Adapting a helical minibinder to a phage integrase SAM-like domain

A phenylalanine on a loop of the target lay within reach of both helices of the starting binder, amid a stretch of aromatic and aliphatic side chains bordered by charged ones. The target was a phage integrase SAM-like domain-containing protein from Bacteroidaceae, and the binder was a miniprotein of 67 residues. Every structure and binding effect described here was computed, and none was measured.

Target sequence: MKKINYRLVYNRKKSLNNEGKALVQVEAYLESKKIYFSTHIYLYPEQWDTRHAIIIKHPQEEELNRMLQEFMLKLQWKELKAWKEGKDISLSLLKDTPSHYKHHPADFFDFGEHWVENSSRKESTKHNLQTTLALLKDFKRSLTFEDFTYSFLQEFETYLRKRQYTEEFYKLKYCSTVVYMVPRA

Starting binder: MSEIERRFARLEQRLDLIEELIEEMRREIRASPRPSPIDERIVEIYLYALEIAKQALKVYRREERRQ

The predicted pose of the binder on its target:
Amino acid sequence: MKKINYRLVYNRKKSLNNEGKALVQVEAYLESKKIYFSTHIYLYPEQWDTRHAIIIKHPQEEELNRMLQEFMLKLQWKELKAWKEGKDISLSLLKDTPSHYKHHPADFFDFGEHWVENSSRKESTKHNLQTTLALLKDFKRSLTFEDFTYSFLQEFETYLRKRQYTEEFYKLKYCSTVVYMVPRA
Amino acid sequence: MSEIERRFARLEQRLDLIEELIEEMRREIRASPRPSPIDERIVEIYLYALEIAKQALKVYRREERRQ
């Protein structure tokens, strides 16, 4: 009896995008043929456990892993339904099966970078927002809006003060107040 | 009110309180005869980060209500 084999694959193309992330896909294999379904979930390499095929070290790992399993079950259910209806099992049964995962960014930086880019704000404000995102990302590579606590901001302040000697930090401060620039050119 | 909505309300209240404290810090720095440029920079970075966080919360809260 024919049976489609399903598995999760991370970074199939063996290259990272401009953000240093790669896509998680579902591979459906039958009789020497394969098709791939995008989950629309992009992860850093350290957020994927290849051995267990699960998401780790992600602020929303429980929800994302559940969504991956739900999508896997959705594909398997389509195959089971076709078998019960007496249809031949083929990879074409799975065509046009959308992931139920919305393209809603779970990560703070995915949201923030998109929001700033599409903002109608002044270019100087966009630059300041982009610099702020870069500083946050350098401090904590993966972040949710729930991470914004007093404790987090105190740690971030300590990080920023250690960076106070970099020219980039002063550029953000003085885009509109050059007259008050600290003398250390 | 659902548990999810209550969670969003708590997060919104926390972000609003943090923003209020930072705006107070900004006013104190600007009232100083010699404002520290580094302190002003940190406050501006905080306010930008909070703006993004509050926008994200607003969007996710709106989308959660649609479901």

The binder's first helix ran past target residues Phe145 to Leu153, including that loop residue, Phe148. Its second helix crossed a broader surface, from Arg161 to Phe111. Each mutant carried two swaps in the binder and was compared with the running best, initially the starting design. Residues numbered above 100 always belong to the target.

Relative to the running best, L17Y+E51D was predicted to leave the association about the same. On the first helix, Leu17 had only grazed the target's Tyr150, and tyrosine found no lasting partner. On the second, the shorter Asp51 kept the salt bridge to Arg121 but lost the packing that glutamate had made against Trp115, which suggested that this packing mattered little. Neither swap was kept.

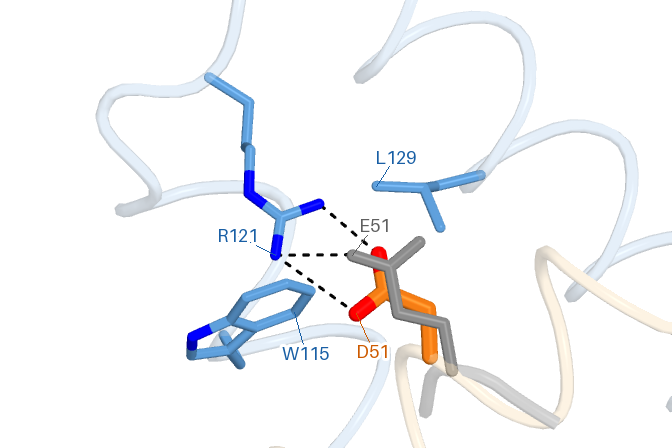
E51D beside target Trp115, Arg121 and Leu129, with the old side chain in gray, the new one in orange and the target's residues in blue. In every panel, a dashed line is a polar contact in that particular model; some don't hold up in repeat predictions, and the text doesn't count them.

The next change was I38H+Y48S, and the modelled hold on the target became looser. Both sites lay on the second helix. His38 retained isoleucine's contact with Gln164 and added a hydrogen bond to Glu168. Tyr48 had hydrogen-bonded to Asn128 and lain against Asn128, Leu129 and Thr132, whereas the small serine reached only Thr132. Removing the ring was the likelier cause, although it was not tested alone. The mutant was discarded.

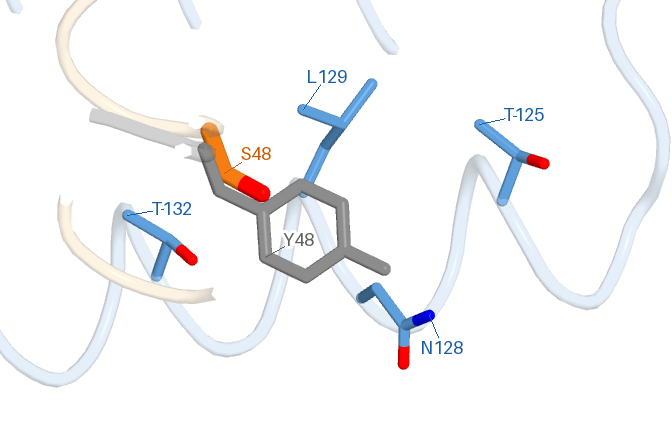
Y48S beside target Thr125, Asn128, Leu129 and Thr132.

In the computational comparison, I18L+L50I was predicted to strengthen binding greatly. Leu18 kept isoleucine's contacts with Thr149 and Leu153 and also reached Tyr150. On the second helix, Ile50 brushed Leu153, where leucine had made no steady contact. The binder shifted, bringing its Ile52 against Val116 and Thr132 and its Tyr60 against Phe111, while the contacts of Ile38 with Gln164 and Gln55 with Phe111 lapsed. Both swaps merely moved a branch point in a hydrophobic side chain, so the gain may have come from better seating of the whole binder. This mutant became the running best.

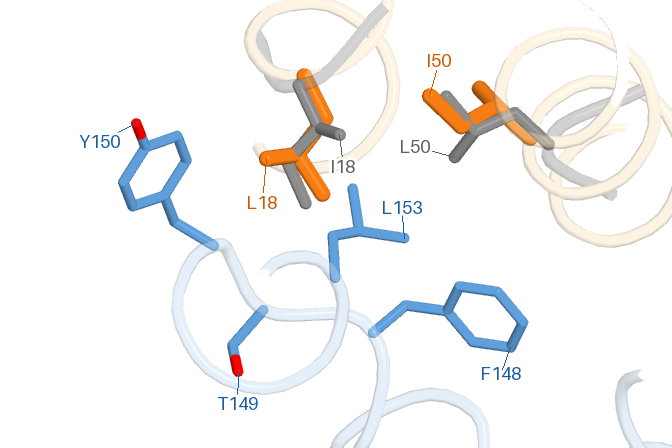
I18L+L50I near target Phe148, Thr149, Tyr150 and Leu153, with the old binder laid onto the new pose.

With M25R+V59M, the predicted interaction was reinforced. Met25, on the first helix, had lacked a steady partner; arginine formed a salt bridge with Glu157, though close to the like charge of Arg161. Late in the second helix, Val59 had touched Phe111, and the longer, flexible methionine lay against His114 and Trp115. The pose moved again: binder Leu18 gained Phe148, Arg41 met Leu172 and Ser176, and Glu51 left Trp115. The benefit could not be assigned to either swap, and both were carried forward.

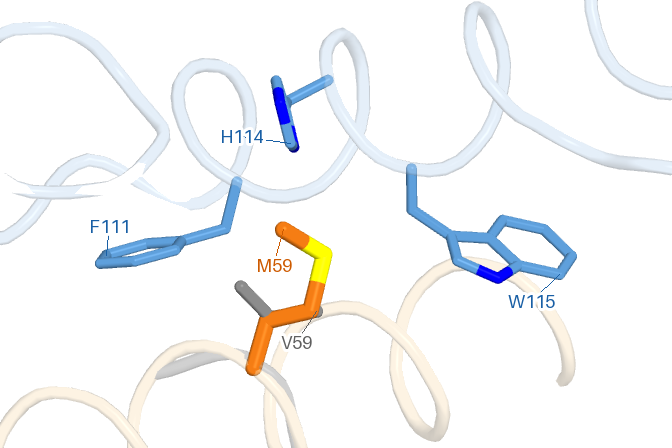
V59M beside target Phe111, His114 and Trp115, with the old binder laid onto the new pose.

Compared with this running best, Y46L+Y60R strengthened the computed association. In the middle of the second helix, Tyr46 had packed against Leu153, Phe156 and Glu157, with hydrogen bonds to Glu157 and the Leu153 backbone. Leucine retained only Phe156, but nearby Ile45, Ala49 and Ile50 gained packing against the target's Leu135, Leu136 and Leu153, respectively. The smaller side chain may have let its neighbors settle closer. Arg60 gave up tyrosine's contact with Ala106, kept Phe111 and Phe145, and added a salt bridge to Asp107. The pair was adopted.

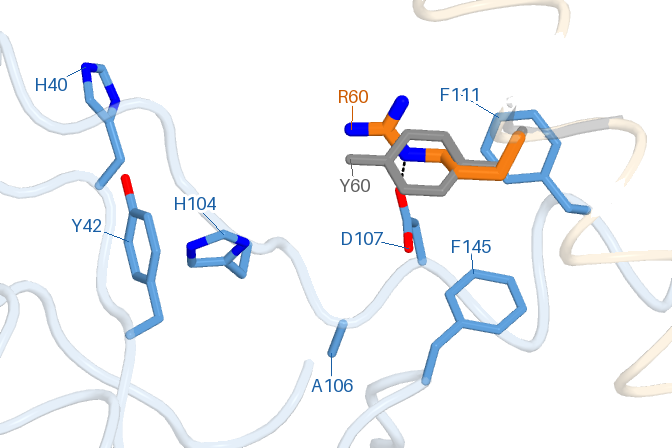
Y60R among target Ala106, Asp107, Phe111 and Phe145.

After the change E40L+I45T, the modelled hold was neither clearly tighter nor looser. Binder position 40 had no steady target contact as glutamate or leucine. Thr45, branched like isoleucine but smaller and more polar, stayed against Phe156 and Leu160 and traded Leu135 for Thr132. That exchange apparently cost little, and the running best stood.

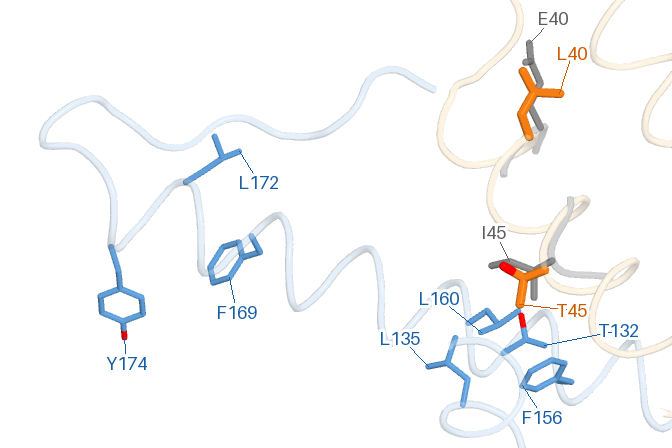
E40L+I45T, shown with target Thr132, Leu135, Phe156 and Leu160.

L15F+R25W was predicted to leave binding essentially unchanged. On the first helix, Phe15 added Phe145 to leucine's existing contact with Phe148. Trp25 rested against Glu157, removing both the salt bridge and the like-charge approach to Arg161. Those effects may have offset each other, or the salt bridge may have been worth little. Neither swap was retained.

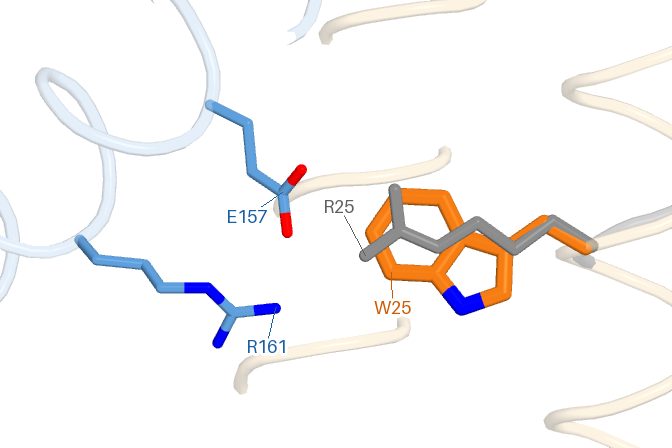
R25W beside target Glu157 and Arg161, with the old binder laid onto the new pose.

Under D39E+R41K, the computed interaction was largely undisturbed. Both swaps conserved charge early in the second helix. Glu39 preserved aspartate's salt bridge to Arg161, but the longer side chain also came near the negative Glu157. Arg41 had skimmed Asn128, and lysine skimmed Tyr174 instead. Although the pose shifted, the running best remained in place.

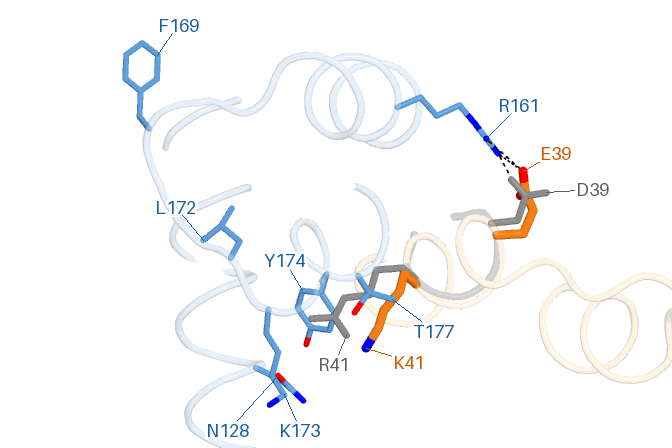
D39E+R41K, shown with target Asn128, Arg161 and Tyr174.

Relative to the running best, L18F+I42F did not appreciably alter the predicted association. Phe18 held Thr149, Tyr150 and Leu153 but lost leucine's contact with Phe148. On the second helix, Phe42 kept Leu160 and Arg161 while exchanging Glu157 for Gln164. Elsewhere, binder Ile22 gained Tyr150 and Ile50 lost Phe148. The larger rings seemed to redistribute the packing without improving it, and they were set aside.

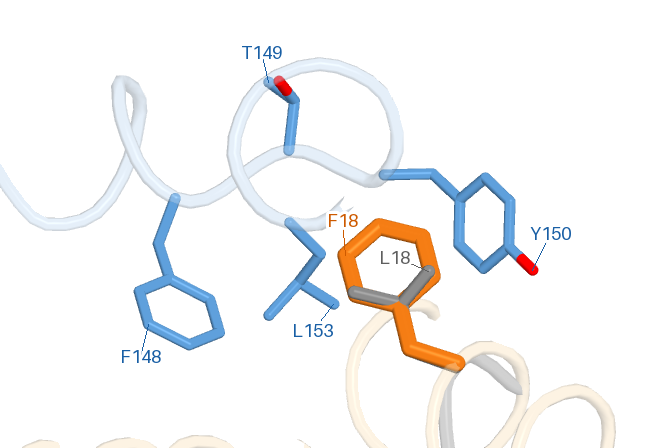
L18F beside target Phe148, Thr149, Tyr150 and Leu153, with the old binder laid onto the new pose.

The change L11Y+R25Y left the modelled hold about as tight as before. Tyr11 covered Phe145 and Glu146 as leucine had, and its hydroxyl allowed a hydrogen bond to Glu146. Tyr25 replaced arginine's charge interactions with hydrogen bonds to Glu157 and Arg161. As the pose shifted, the binder's C-terminal end reached the target's Leu23, His40 and Tyr42, but binder Arg7 lost its salt bridge to Glu146. New polar contacts often merely replace bonds to water, which might explain the even result. The mutant was not kept.

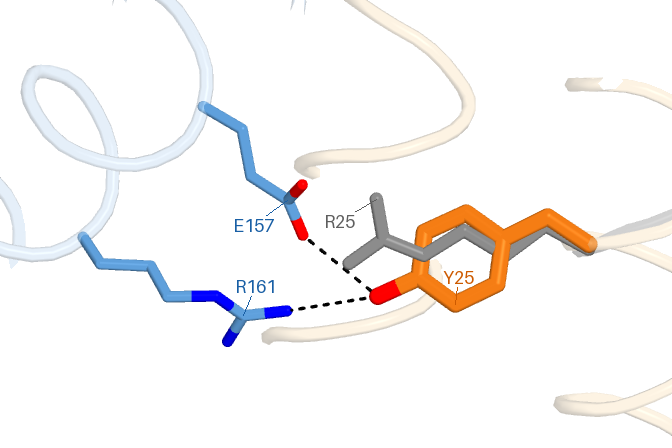
R25Y beside target Glu157 and Arg161, with the old binder laid onto the new pose.

For R60Y+E63F, the calculation predicted much the same binding. Restoring Tyr60 recovered Ala106 and sacrificed the Asp107 salt bridge, with Phe111 and Phe145 still covered. One helical turn later, Phe63 leaned on Phe111 just as glutamate had. The running best stayed, and the result hinted that the earlier gain from Y46L+Y60R owed more to position 46, though the accompanying E63F left this uncertain.

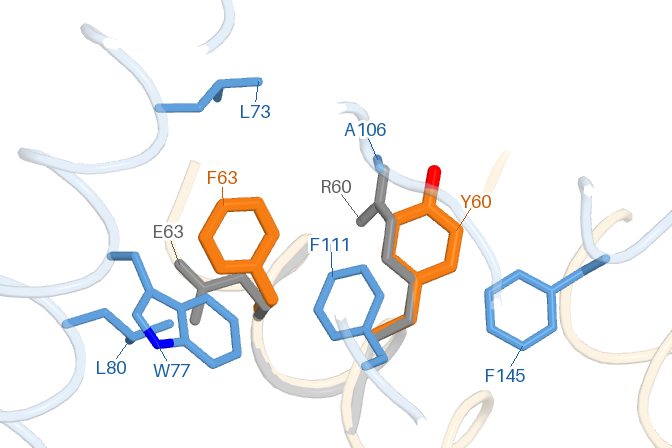
R60Y+E63F near target Ala106, Phe111 and Phe145, with the old binder laid onto the new pose.

With I45R+E63F, the predicted interaction was scarcely affected. Arg45 lost isoleucine's contact with Phe156 but lay along Thr131, Leu135 and Leu160, and hydrogen-bonded to Thr132 and the Asn128 backbone. Arginine's aliphatic stem can stand in for a hydrophobic residue when its charged tip finds polar partners, as it seemed to here. Phe63 again simply took over glutamate's contact with Phe111. Neither swap was carried forward.

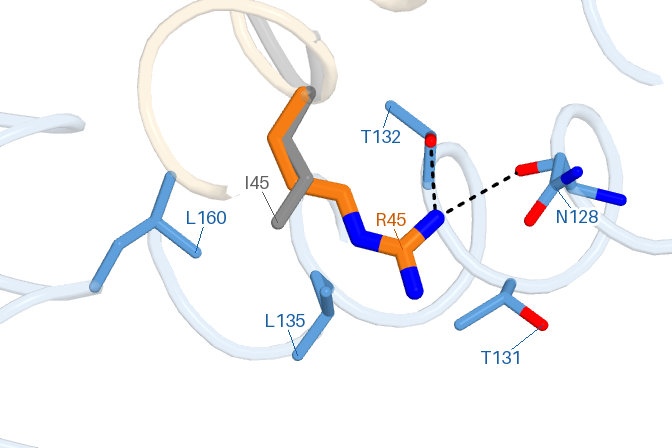
I45R among target Asn128, Thr131, Thr132, Leu135 and Leu160, with the old binder laid onto the new pose.

Against the running best, L18Q+E40K made no clear difference to the computed association. Gln18 kept leucine's packing on Thr149, Tyr150 and Leu153, and replaced the packing on Phe148 with a hydrogen bond to its backbone. Binder Arg14 lost its own bond to that backbone, so one donor appeared to substitute for another. Position 40 remained without a steady partner despite its reversed charge. The running best was retained.

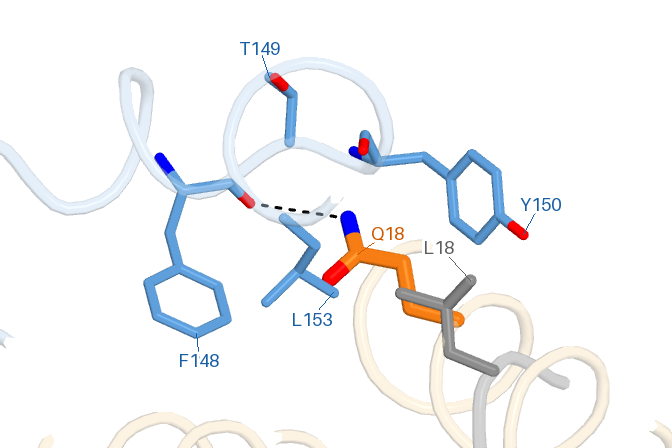
L18Q beside target Phe148, Thr149, Tyr150 and Leu153.

The change L18A+I52F made the modelled hold far looser. Ala18 only grazed Tyr150 and Leu153, leaving most of leucine's patch uncovered. In the second helix, Ile52 had nestled among Phe108, Val116, Leu129, Thr132 and Leu133; phenylalanine kept Phe108 and Leu133 and met Gly112, but lost the rest. The binder shifted, parting its Ile50 from Phe148 and its Ala53 from Phe108. Too little bulk at 18, too much at 52, or both could have been responsible. The mutant was rejected.

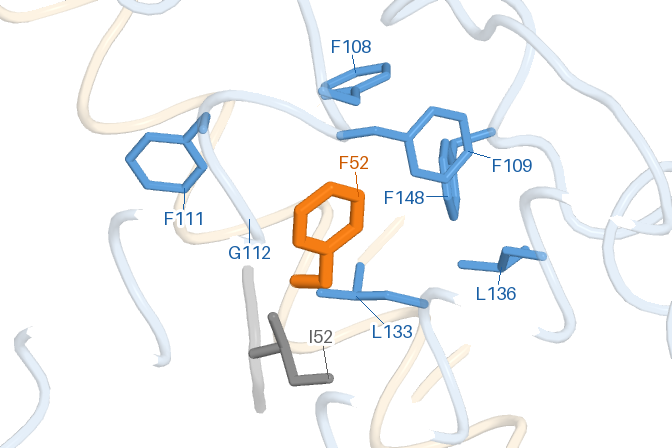
I52F among target Phe108, Gly112, Leu133 and neighboring residues.

R14V+E40M was predicted to leave binding roughly where it was. Arg14, on the first helix, had hydrogen-bonded to the backbone of Glu146 and Phe148 and packed against Thr149. Valine could make no such bonds and merely brushed Phe148, while Met40, like glutamate, made no steady contact. The contacts did not explain why so visible a loss cost so little. The running best was unchanged.

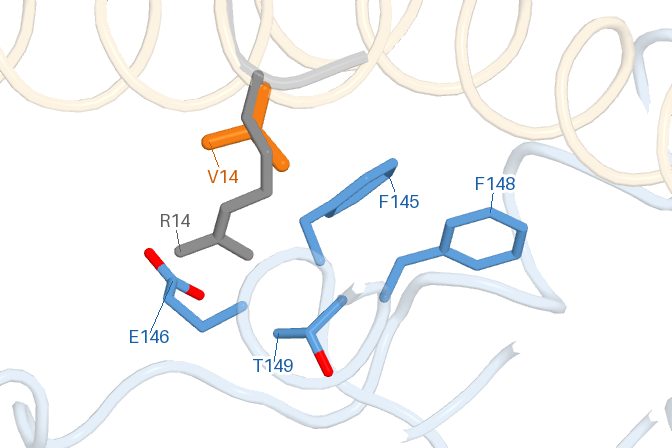
R14V beside target Phe145, Glu146, Phe148 and Thr149.

Following I42V+R60A, the computed interaction was essentially undisturbed. Val42, one carbon smaller than isoleucine, still reached Glu157, Leu160 and Arg161. Ala60 lost the salt bridge to Asp107 but remained against Phe111 and Phe145, a further sign that the charge at this position was dispensable. Neither swap was adopted.

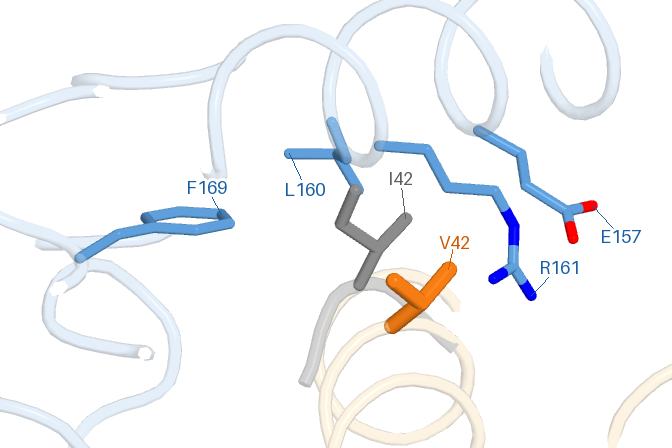
I42V beside target Glu157, Leu160 and Arg161.

Relative to the running best, L46N+M59L hardly altered the predicted association. Leu46 had packed against Phe156, whereas the polar asparagine made only glancing contact with Leu153, Phe156 and Leu160. If position 46 had helped earlier, shedding tyrosine's bulk was therefore a likelier reason than leucine's own packing. Met59 by now touched Phe111, His114 and Trp115, and leucine gave up only His114. The mutant was set aside.

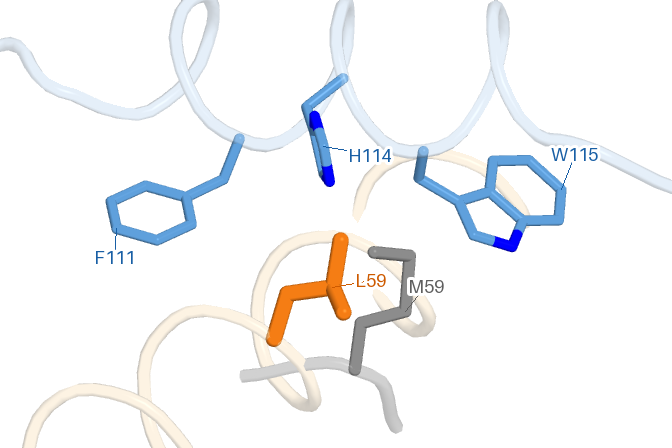
M59L, from L46N+M59L, beside target Phe111, His114 and Trp115.

With the change E40L+M59L, the modelled hold was neither noticeably tighter nor looser. Leu40, like the glutamate it replaced, did not engage the target, and Leu59 again covered Phe111 and Trp115 without methionine's reach to His114. That histidine contact thus appeared to add little, and the running best stood.

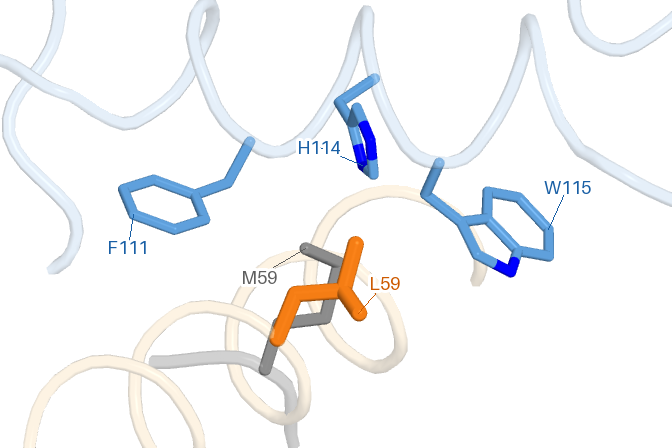
M59L, from E40L+M59L, beside target Phe111, His114 and Trp115.

The best design overall carried I18L+M25R+Y46L+L50I+V59M+Y60R. It was predicted to bind far better than the starting design, and its interface was modelled with confidence.

Final binder: MSEIERRFARLEQRLDLLEELIEERRREIRASPRPSPIDERIVEILLYAIEIAKQALKMRRREERRQ

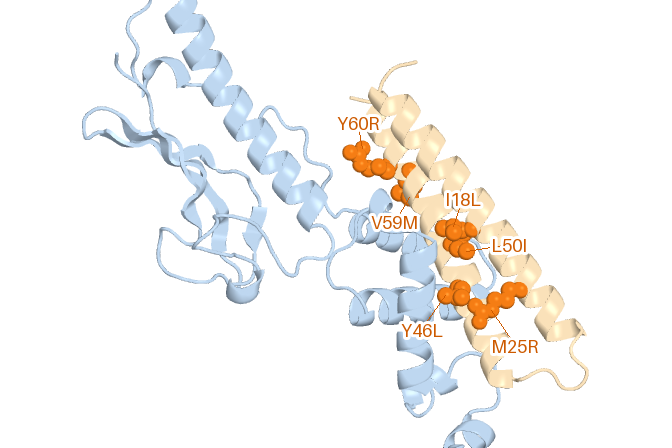
The whole final complex, with the target in pale blue, the binder in pale orange and the side chains that differ from the start as orange spheres.

For this target, the predictions favored closely fitted hydrophobic packing from both helices. The largest gain came with binder Leu18 and Ile50, which ended up against the target's Phe148 and Leu153. Position 18 also accepted phenylalanine or glutamine, suggesting a need for enough length to cover Thr149, Tyr150 and Leu153. On the second helix, the favored arrangement had a branched aliphatic Ile52 between Phe108, Val116, Leu129 and Leu133, and an aromatic Tyr48 along Asn128, Leu129 and Thr132. It also had a medium-sized side chain at 46 and methionine or leucine at 59 against Phe111 and Trp115. Alanines at 49, 53 and 56 sat against the hydrophobic surface but were never varied.

The predictions were more permissive at binder positions 14, 25, 42, 45 and 60, and indifferent to the substitutions tried at 40. Extra aromatic rings or hydrogen bonds at the margins brought no clear reward. The combinations to avoid were serine at 48 with histidine at 38 and, above all, alanine at 18 with phenylalanine at 52, both of which stripped away close packing and weakened predicted binding.